Student: The target is molybdopterin-converting factor subunit 2: MSTNFGLLGAHISAEPISAPDIATAETGAVVLFDGIVRNHDSGRGVKLLTYTAHPSAQQEIERVAADVAAAFPAVRLWCAHRTGPLEIGESAFIVAAASAHRKDAFEAASTCADRVKAEVPIWKEQLHTDDTTTWVGLE

The starting design is a 64-residue minibinder: MNEESKKELLEILRELIEIFPKHFSMPIPSAILEELEKELGMSREEVKELMFEMVDAWRELRKR

Structure prediction before any mutation:
């Protein structure tokens, strides 16, 4: 089968996530955005980080990712957002974009990441080392 | 917080959603959420419930 462009997947996952191999012989320019859990926020240590998603988040990430894929018809696009408790160093959010030309892949990945953060109802709870909690939308 | 106070808060927040339309993944600014925890003594679970209800309300308005 020849190369298929468009949305390859968009997922809210309670399980660890990793980018699939989305490149083809025709789409070797691959851009990966990997949103990794950091050990600090605003100069404060992080003890526990939990992502919470509204039940509609799966529907919304599918809608957003499909809109981005339609806007970039020469791109193969995939994304996923993790939910639940995460360890430092784990991936919270991944966007993978592949195209023949790197500009399309960069723009699609950036647009997807921005729109998911703005439109998908997922937020994180950061439990700090002093046992205080901060609510943060997607970064 | 008691049930009557929760209903009043939800009604106020629903009115705010109508004023601040559009694509919000976090319909209540985090600074306000921190104040709710501190000033009203809301638990983390109560804040989570509020955010779920606000997203539900926002989605209903969007369907219109």
């Amino acid at each position: 089968m020849s190369t298929n462009f468009g949305l390859l997947g968009a997922h809210i996952s309670a399980e660890p996530i990793s980018a699939p191999d989305i490149a083809t012989a025709e789409t070797g320019a691959v851009v990966l955005f990997d949103g990794i859990v950091r050990n600090h926020d605003s100069g404060r240590g992080v003890k526990l980080l939990t992502y919470t998603a509204h039940p509609s988040a799966q529907q919304e990430i599918e809608r957003v990712a499909a809109d981005v894929a339609a806007a970039f018809p020469a791109v193969r696009l995939w994304c996923a957002h993790r939910t639940g408790p995460l360890e430092i160093g784990e991936s919270a959010f991944i966007v993978a974009a592949a195209s023949a030309h790197r500009k399309d892949a960069f723009e699609a990945a950036s647009t997807c990441a921005d729109r998911v953060k703005a439109e998908v109802p997922i937020w994180k709870e950061q439990l700090h080392t002093d046992d205080t909690t901060t609510w943060v939308g997607l970064e | 917080m008691n049930e009557e106070s929760k209903k009043e808060l939800l009604e106020i927040l629903r009115e705010l959603i109508e004023i601040f339309p559009k694509h919000f993944s976090m319909p209540i600014p985090s600074a306000i959420l921190e104040e709710l925890e501190k000033e009203l003594g809301m638990s983390r679970e109560e804040v989570k419930e509020l955010m779920f209800e606000m997203v539900d309300a926002w989605r209903e308005l969007r369907k219109r």

How does it sit on the target?

Tutor: It has no reliable placement. All structures and outcomes here are computed predictions, and real binding may differ.

Student: Does the L10I, P29I mutant gain or lose affinity?

Tutor: It gains a great deal of predicted affinity and becomes the baseline. The binder now has a definite pose, though neither isoleucine steadily touches the target. Replacing proline may stabilize the binder's second helix, but the two changes can't be separated.

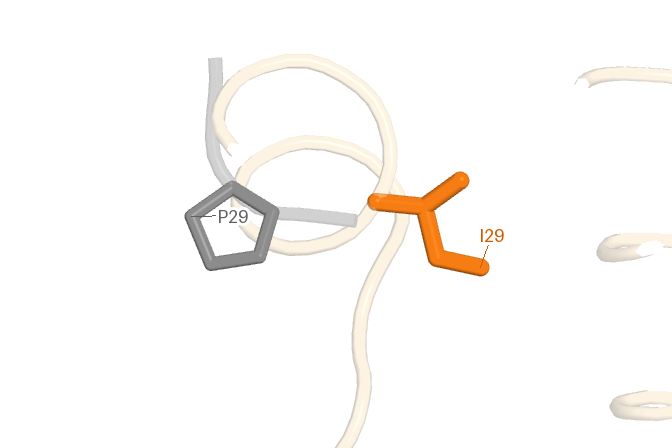
P29I on superposed binders, with no target residue near enough to draw; close-ups show old side chains gray, new ones orange and target residues blue. Throughout, dashed lines are the polar contacts of just the one model drawn; some don't hold up in repeat predictions, and the text doesn't count them.

Student: Is E37F with D56Y predicted to bind more strongly?

Tutor: No, it appears weaker. Phe37 rests against target Thr133 and Trp135, where glutamate only grazed the tryptophan. But Tyr56 loses aspartate's hydrogen bond to target His54, which may outweigh that packing.

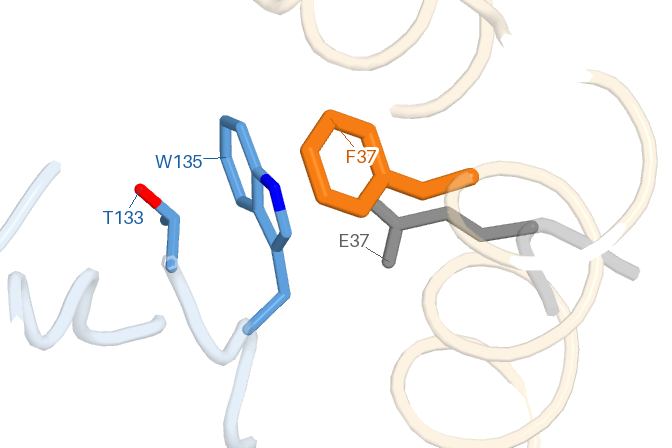
E37F beside target Thr133 and Trp135.

Student: If the binder carried R44P, K48P, M51V and D56A, would binding strengthen?

Tutor: No, it is expected to weaken sharply, with no dependable pose. Arg44 and Lys48 formed salt bridges with target Glu125, Met51 lay against target Trp123 and Trp135, and Asp56 bonded to target His54. Besides removing those side chains, the mutant puts two prolines in the third helix, probably distorting it.

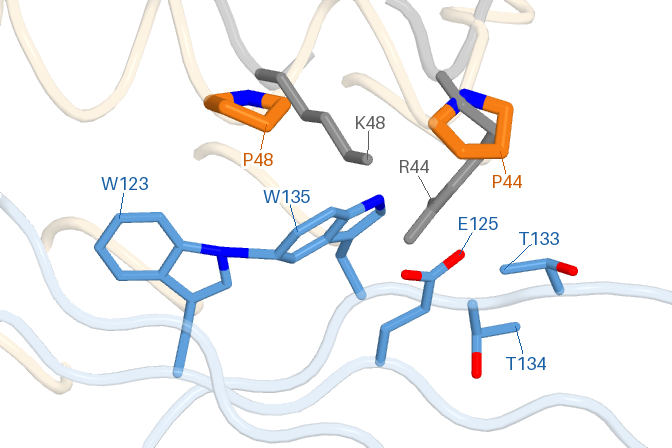
R44P and K48P near target Trp123, Glu125 and Trp135.

Student: How does P27F, R44Y, M51L rate?

Tutor: It hurts predicted binding. Phe27 adds contact with target Leu138, and Leu51 keeps both tryptophans. Tyr44 reaches target Trp135 and trades the salt bridge with target Glu125 for a hydrogen bond. With so much contact kept or added, the cause is unclear.

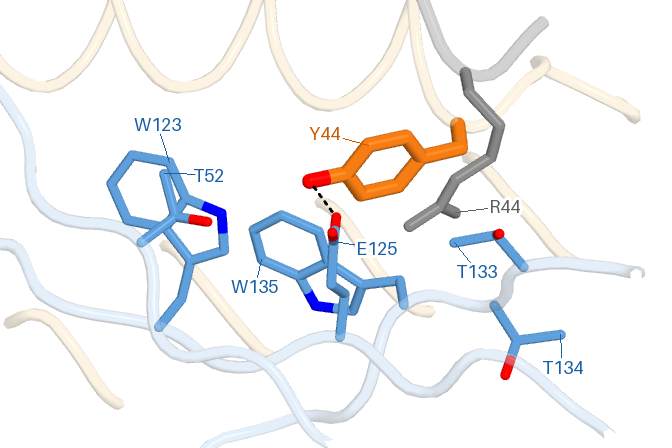
R44Y near target Glu125, Thr133 and Trp135.

Student: Does S25E with M26S gain or lose affinity?

Tutor: It loses heavily in the prediction, and the pose becomes uncertain. Ser25 sat against target Ala118, while Met26 made a backbone hydrogen bond to that alanine and touched target Pro121. Serine offers less nonpolar surface than methionine, and glutamate may be repelled by nearby target Glu119.

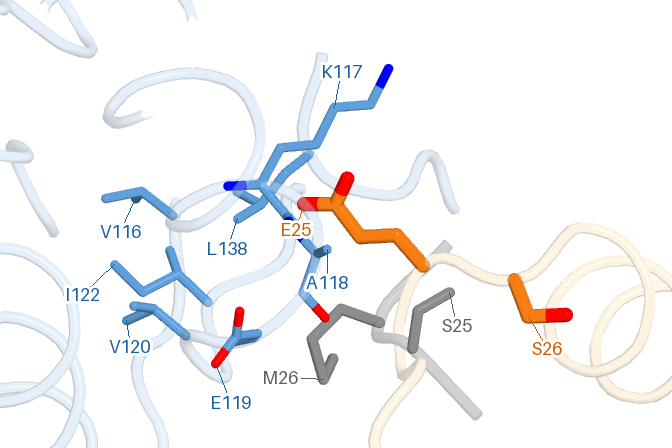
M26S and S25E overlaid on the baseline pose, near target Lys117, Ala118 and Glu119.

Student: Is E34M, D56N, R62Y predicted to bind more tightly?

Tutor: No, it looks weaker. Met34 makes fuller contact with target Trp135, and Asn56 retains the bond to target His54. Tyr62, however, gives up arginine's salt bridge with target Glu60 and only brushes target Glu119. That lost charge pairing is a plausible cause.

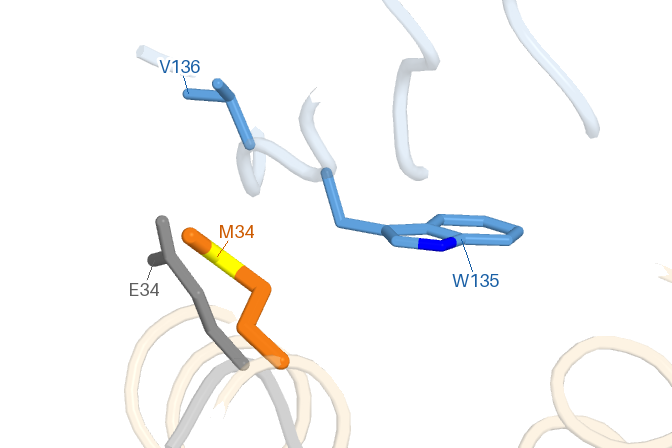
E34M beside target Trp135 and Val136.

Student: Would E34Y with R62N strengthen binding?

Tutor: No, modelled binding drops steeply, leaving no trustworthy pose. Glu34 scarcely met target Trp135, but Arg62 paired with target Glu60. Both mutants lacking that arginine fare worse, suggesting it matters, though both also alter binder position 34.

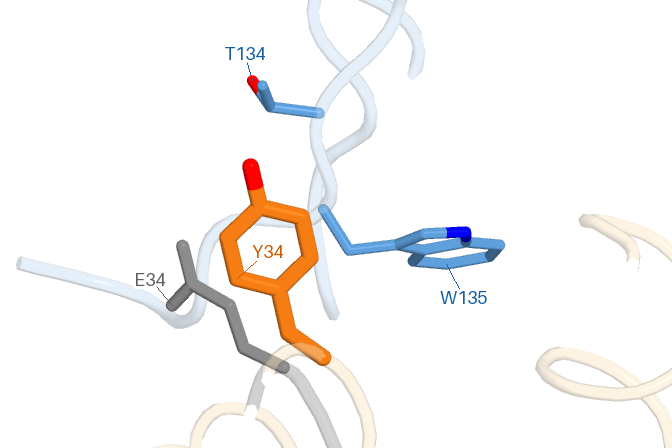
E34Y near target Thr134 and Trp135.

Student: Does A31E, R44M, R59Q help or hurt?

Tutor: It helps predicted binding, and all three changes enter the baseline. Glu31 makes no lasting contact. Met44 exchanges the salt bridge with target Glu125 for packing on target Trp135. Binder Gln59 gives up pairing with target Glu60, keeps a hydrogen bond to target Ser56, and settles against target His54 and Pro121. Binder Val55 also gains target Trp123, and Arg62 pairs with target Glu119. Close packing may suit these spots better than arginine's charge.

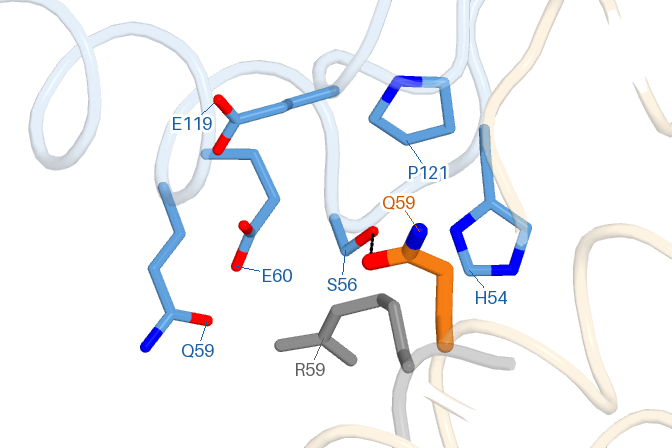
R59Q among target His54, Ser56, Glu60 and Pro121.

Student: Does P27A, K48R, K63G gain or lose affinity?

Tutor: It loses predicted affinity. Arg48 preserves the salt bridge with target Glu125, but Ala27 loses proline's contact with target Ala118, and Gly63 loses lysine's hydrogen bond to target Gln59. Either loss could contribute, as could glycine loosening the helix.

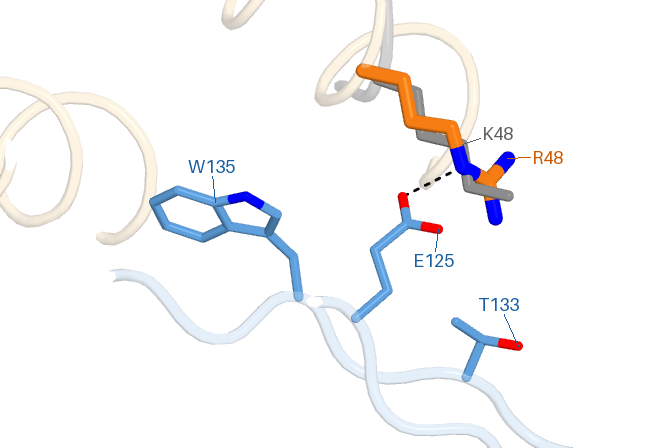
K48R near target Glu125, Thr133 and Trp135.

Student: Is M51L with Q59R predicted to bind more strongly?

Tutor: No, it appears weaker. Leu51 touches target Trp123 as methionine did. Arg59 regains target Glu60 but leaves target His54 and Pro121, while binder Met26 and Val55 come off Trp123. The restored salt bridge seems not to repay the lost packing.

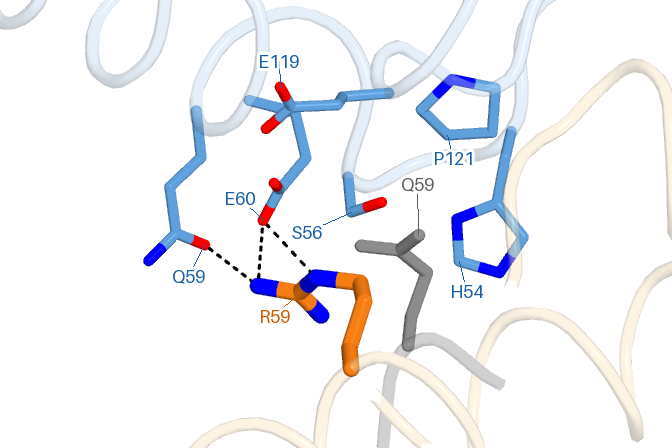
Q59R among target His54, Ser56, Glu60 and Pro121.

Student: If the binder carried F20N, S30M, M51L and F52H, would binding strengthen?

Tutor: Yes, it is expected to, and this becomes the baseline. Met30 reaches target Trp123, where serine had no steady contact. Leu51 stays on that tryptophan, as does His52, which sheds phenylalanine's contacts with target His54 and Pro55. Asn20 lies off the interface. Fuller coverage of the tryptophan may explain the gain. Leu51 also appears in two weaker mutants, so it earns no credit alone.

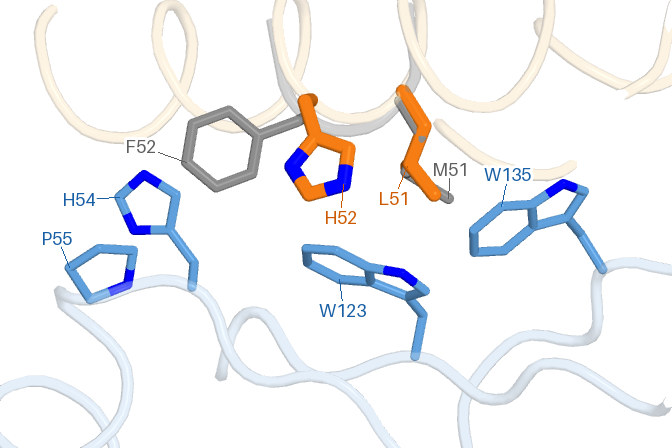
F52H and M51L near target His54, Pro55, Trp123 and Trp135.

Student: How does M44L with V55S rate?

Tutor: It hurts predicted binding badly, and no clear pose remains. Met44 lay on target Trp135, and Val55 against target His54 and Trp123. Small, polar serine probably covers those rings poorly, and branched leucine may lack methionine's reach.

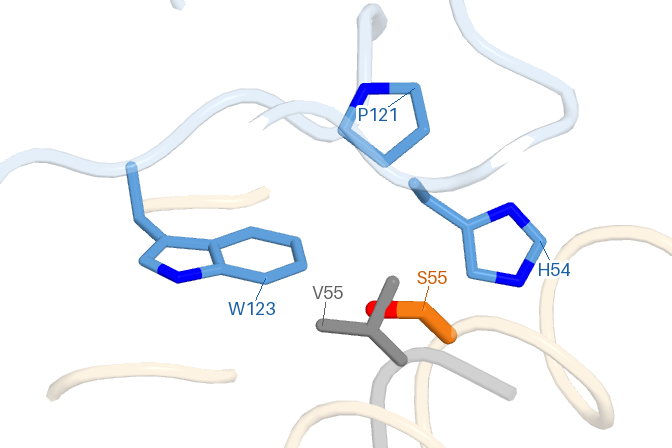
V55S near target His54, Pro121 and Trp123.

Student: Does I12E, M30V, S43T gain or lose affinity?

Tutor: It loses, by the prediction. Val30 leaves target Trp123 for target Trp135 and Gly137, while binder positions 12 and 43 stay clear of the target. Uncovering Trp123 may be the cost, or Glu12 may unsettle the binder's own fold.

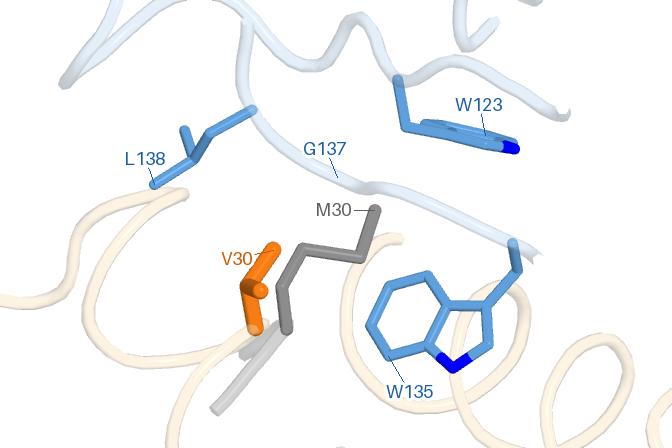
M30V near target Trp123, Trp135 and Gly137.

Student: Is I12E with S25L predicted to bind more tightly?

Tutor: No, it appears much weaker. Glu12 again makes no contact, and Leu25 touches target Ala118 as serine did. Yet binder Met26 loses target Trp123, and binder Gln59 loses target His54 and its bond to target Ser56. Leucine's bulk may shift the binder, though Glu12 could share the blame.

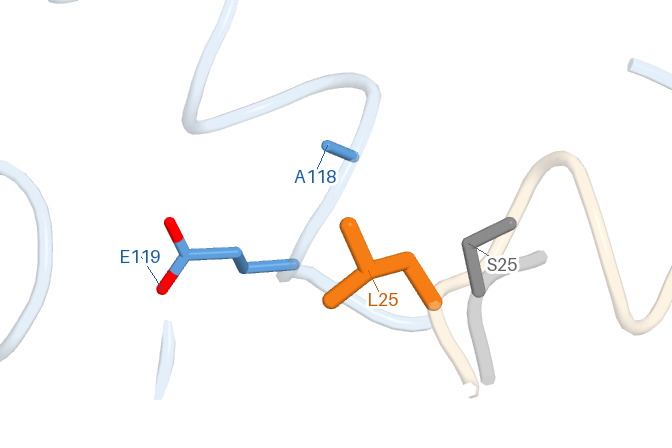
S25L beside target Ala118 and Glu119.

Student: Would K7R with K63A strengthen binding?

Tutor: No, predicted binding stays about the same, so the baseline stands. Binder position 7 is off the interface, and Lys63 now only skims target Ser56, Gln59 and Glu60, so alanine gives up little.

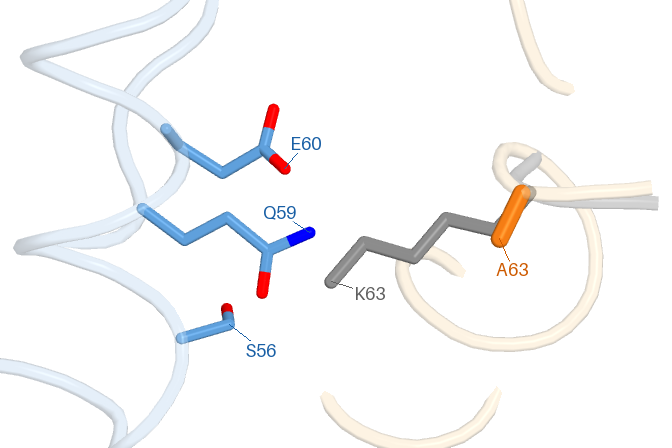
K63A near target Ser56, Gln59 and Glu60.

Student: Does M30V, L33A, M44R help or hurt?

Tutor: It hurts predicted binding. Val30 again leaves target Trp123, this time for target Trp135 and Val136. Arg44 recovers the salt bridge with target Glu125 but drops methionine's contact with Trp135. Binder position 33 makes no steady contact either way. Once more, packing on the tryptophans seems worth more than an extra salt bridge.

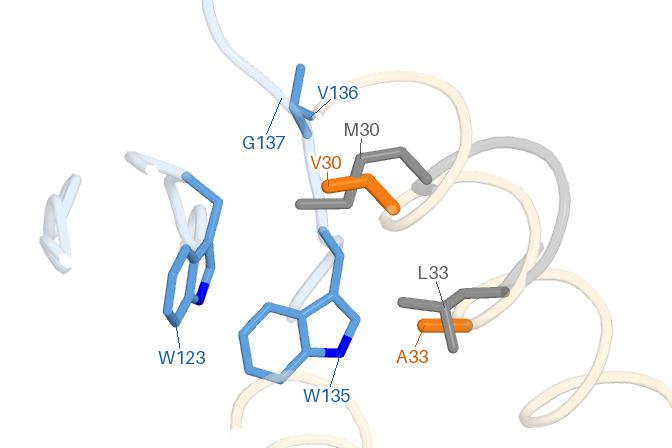
M30V and L33A near target Trp123, Trp135 and Val136.

Student: Which design is best overall?

Tutor: The one carrying L10I, F20N, P29I, S30M, A31E, R44M, M51L, F52H and R59Q. It has a well-defined modelled interface and far better predicted binding than the start.

Its sequence is: MNEESKKELIEILRELIEINPKHFSMPIIMEILEELEKELGMSMEEVKELLHEMVDAWQELRKR

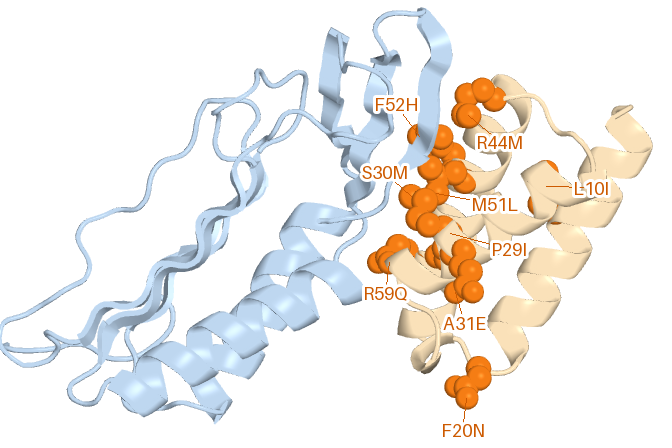
The final complex, with the target pale blue, the binder pale orange and side chains that differ from the start as orange spheres.

Student: What does this target want from a binder?

Tutor: The predictions favor surrounding the target's strand residue Trp123 with mostly nonpolar side chains, here Met26, Met30, Leu51, His52 and Val55, and laying a flexible methionine at binder position 44 on target Trp135. Compact Ser25 and Pro27 suit target Ala118, which also hydrogen bonds to Met26's backbone. Binder Trp58 and neutral Gln59 cover target Pro121.

Polar partners complete the interface: positive Lys48 for target Glu125, positive Arg62 for target Glu60 despite nearby target Arg63, and hydrogen-bonding Asp56 for target His54.

The predictions disfavor prolines within the binder's third helix, larger residues at 25, smaller ones at 26, 30 or 55, and arginine at 44 or 59 in place of packing. Since the changes come in groups, each preference is an inference.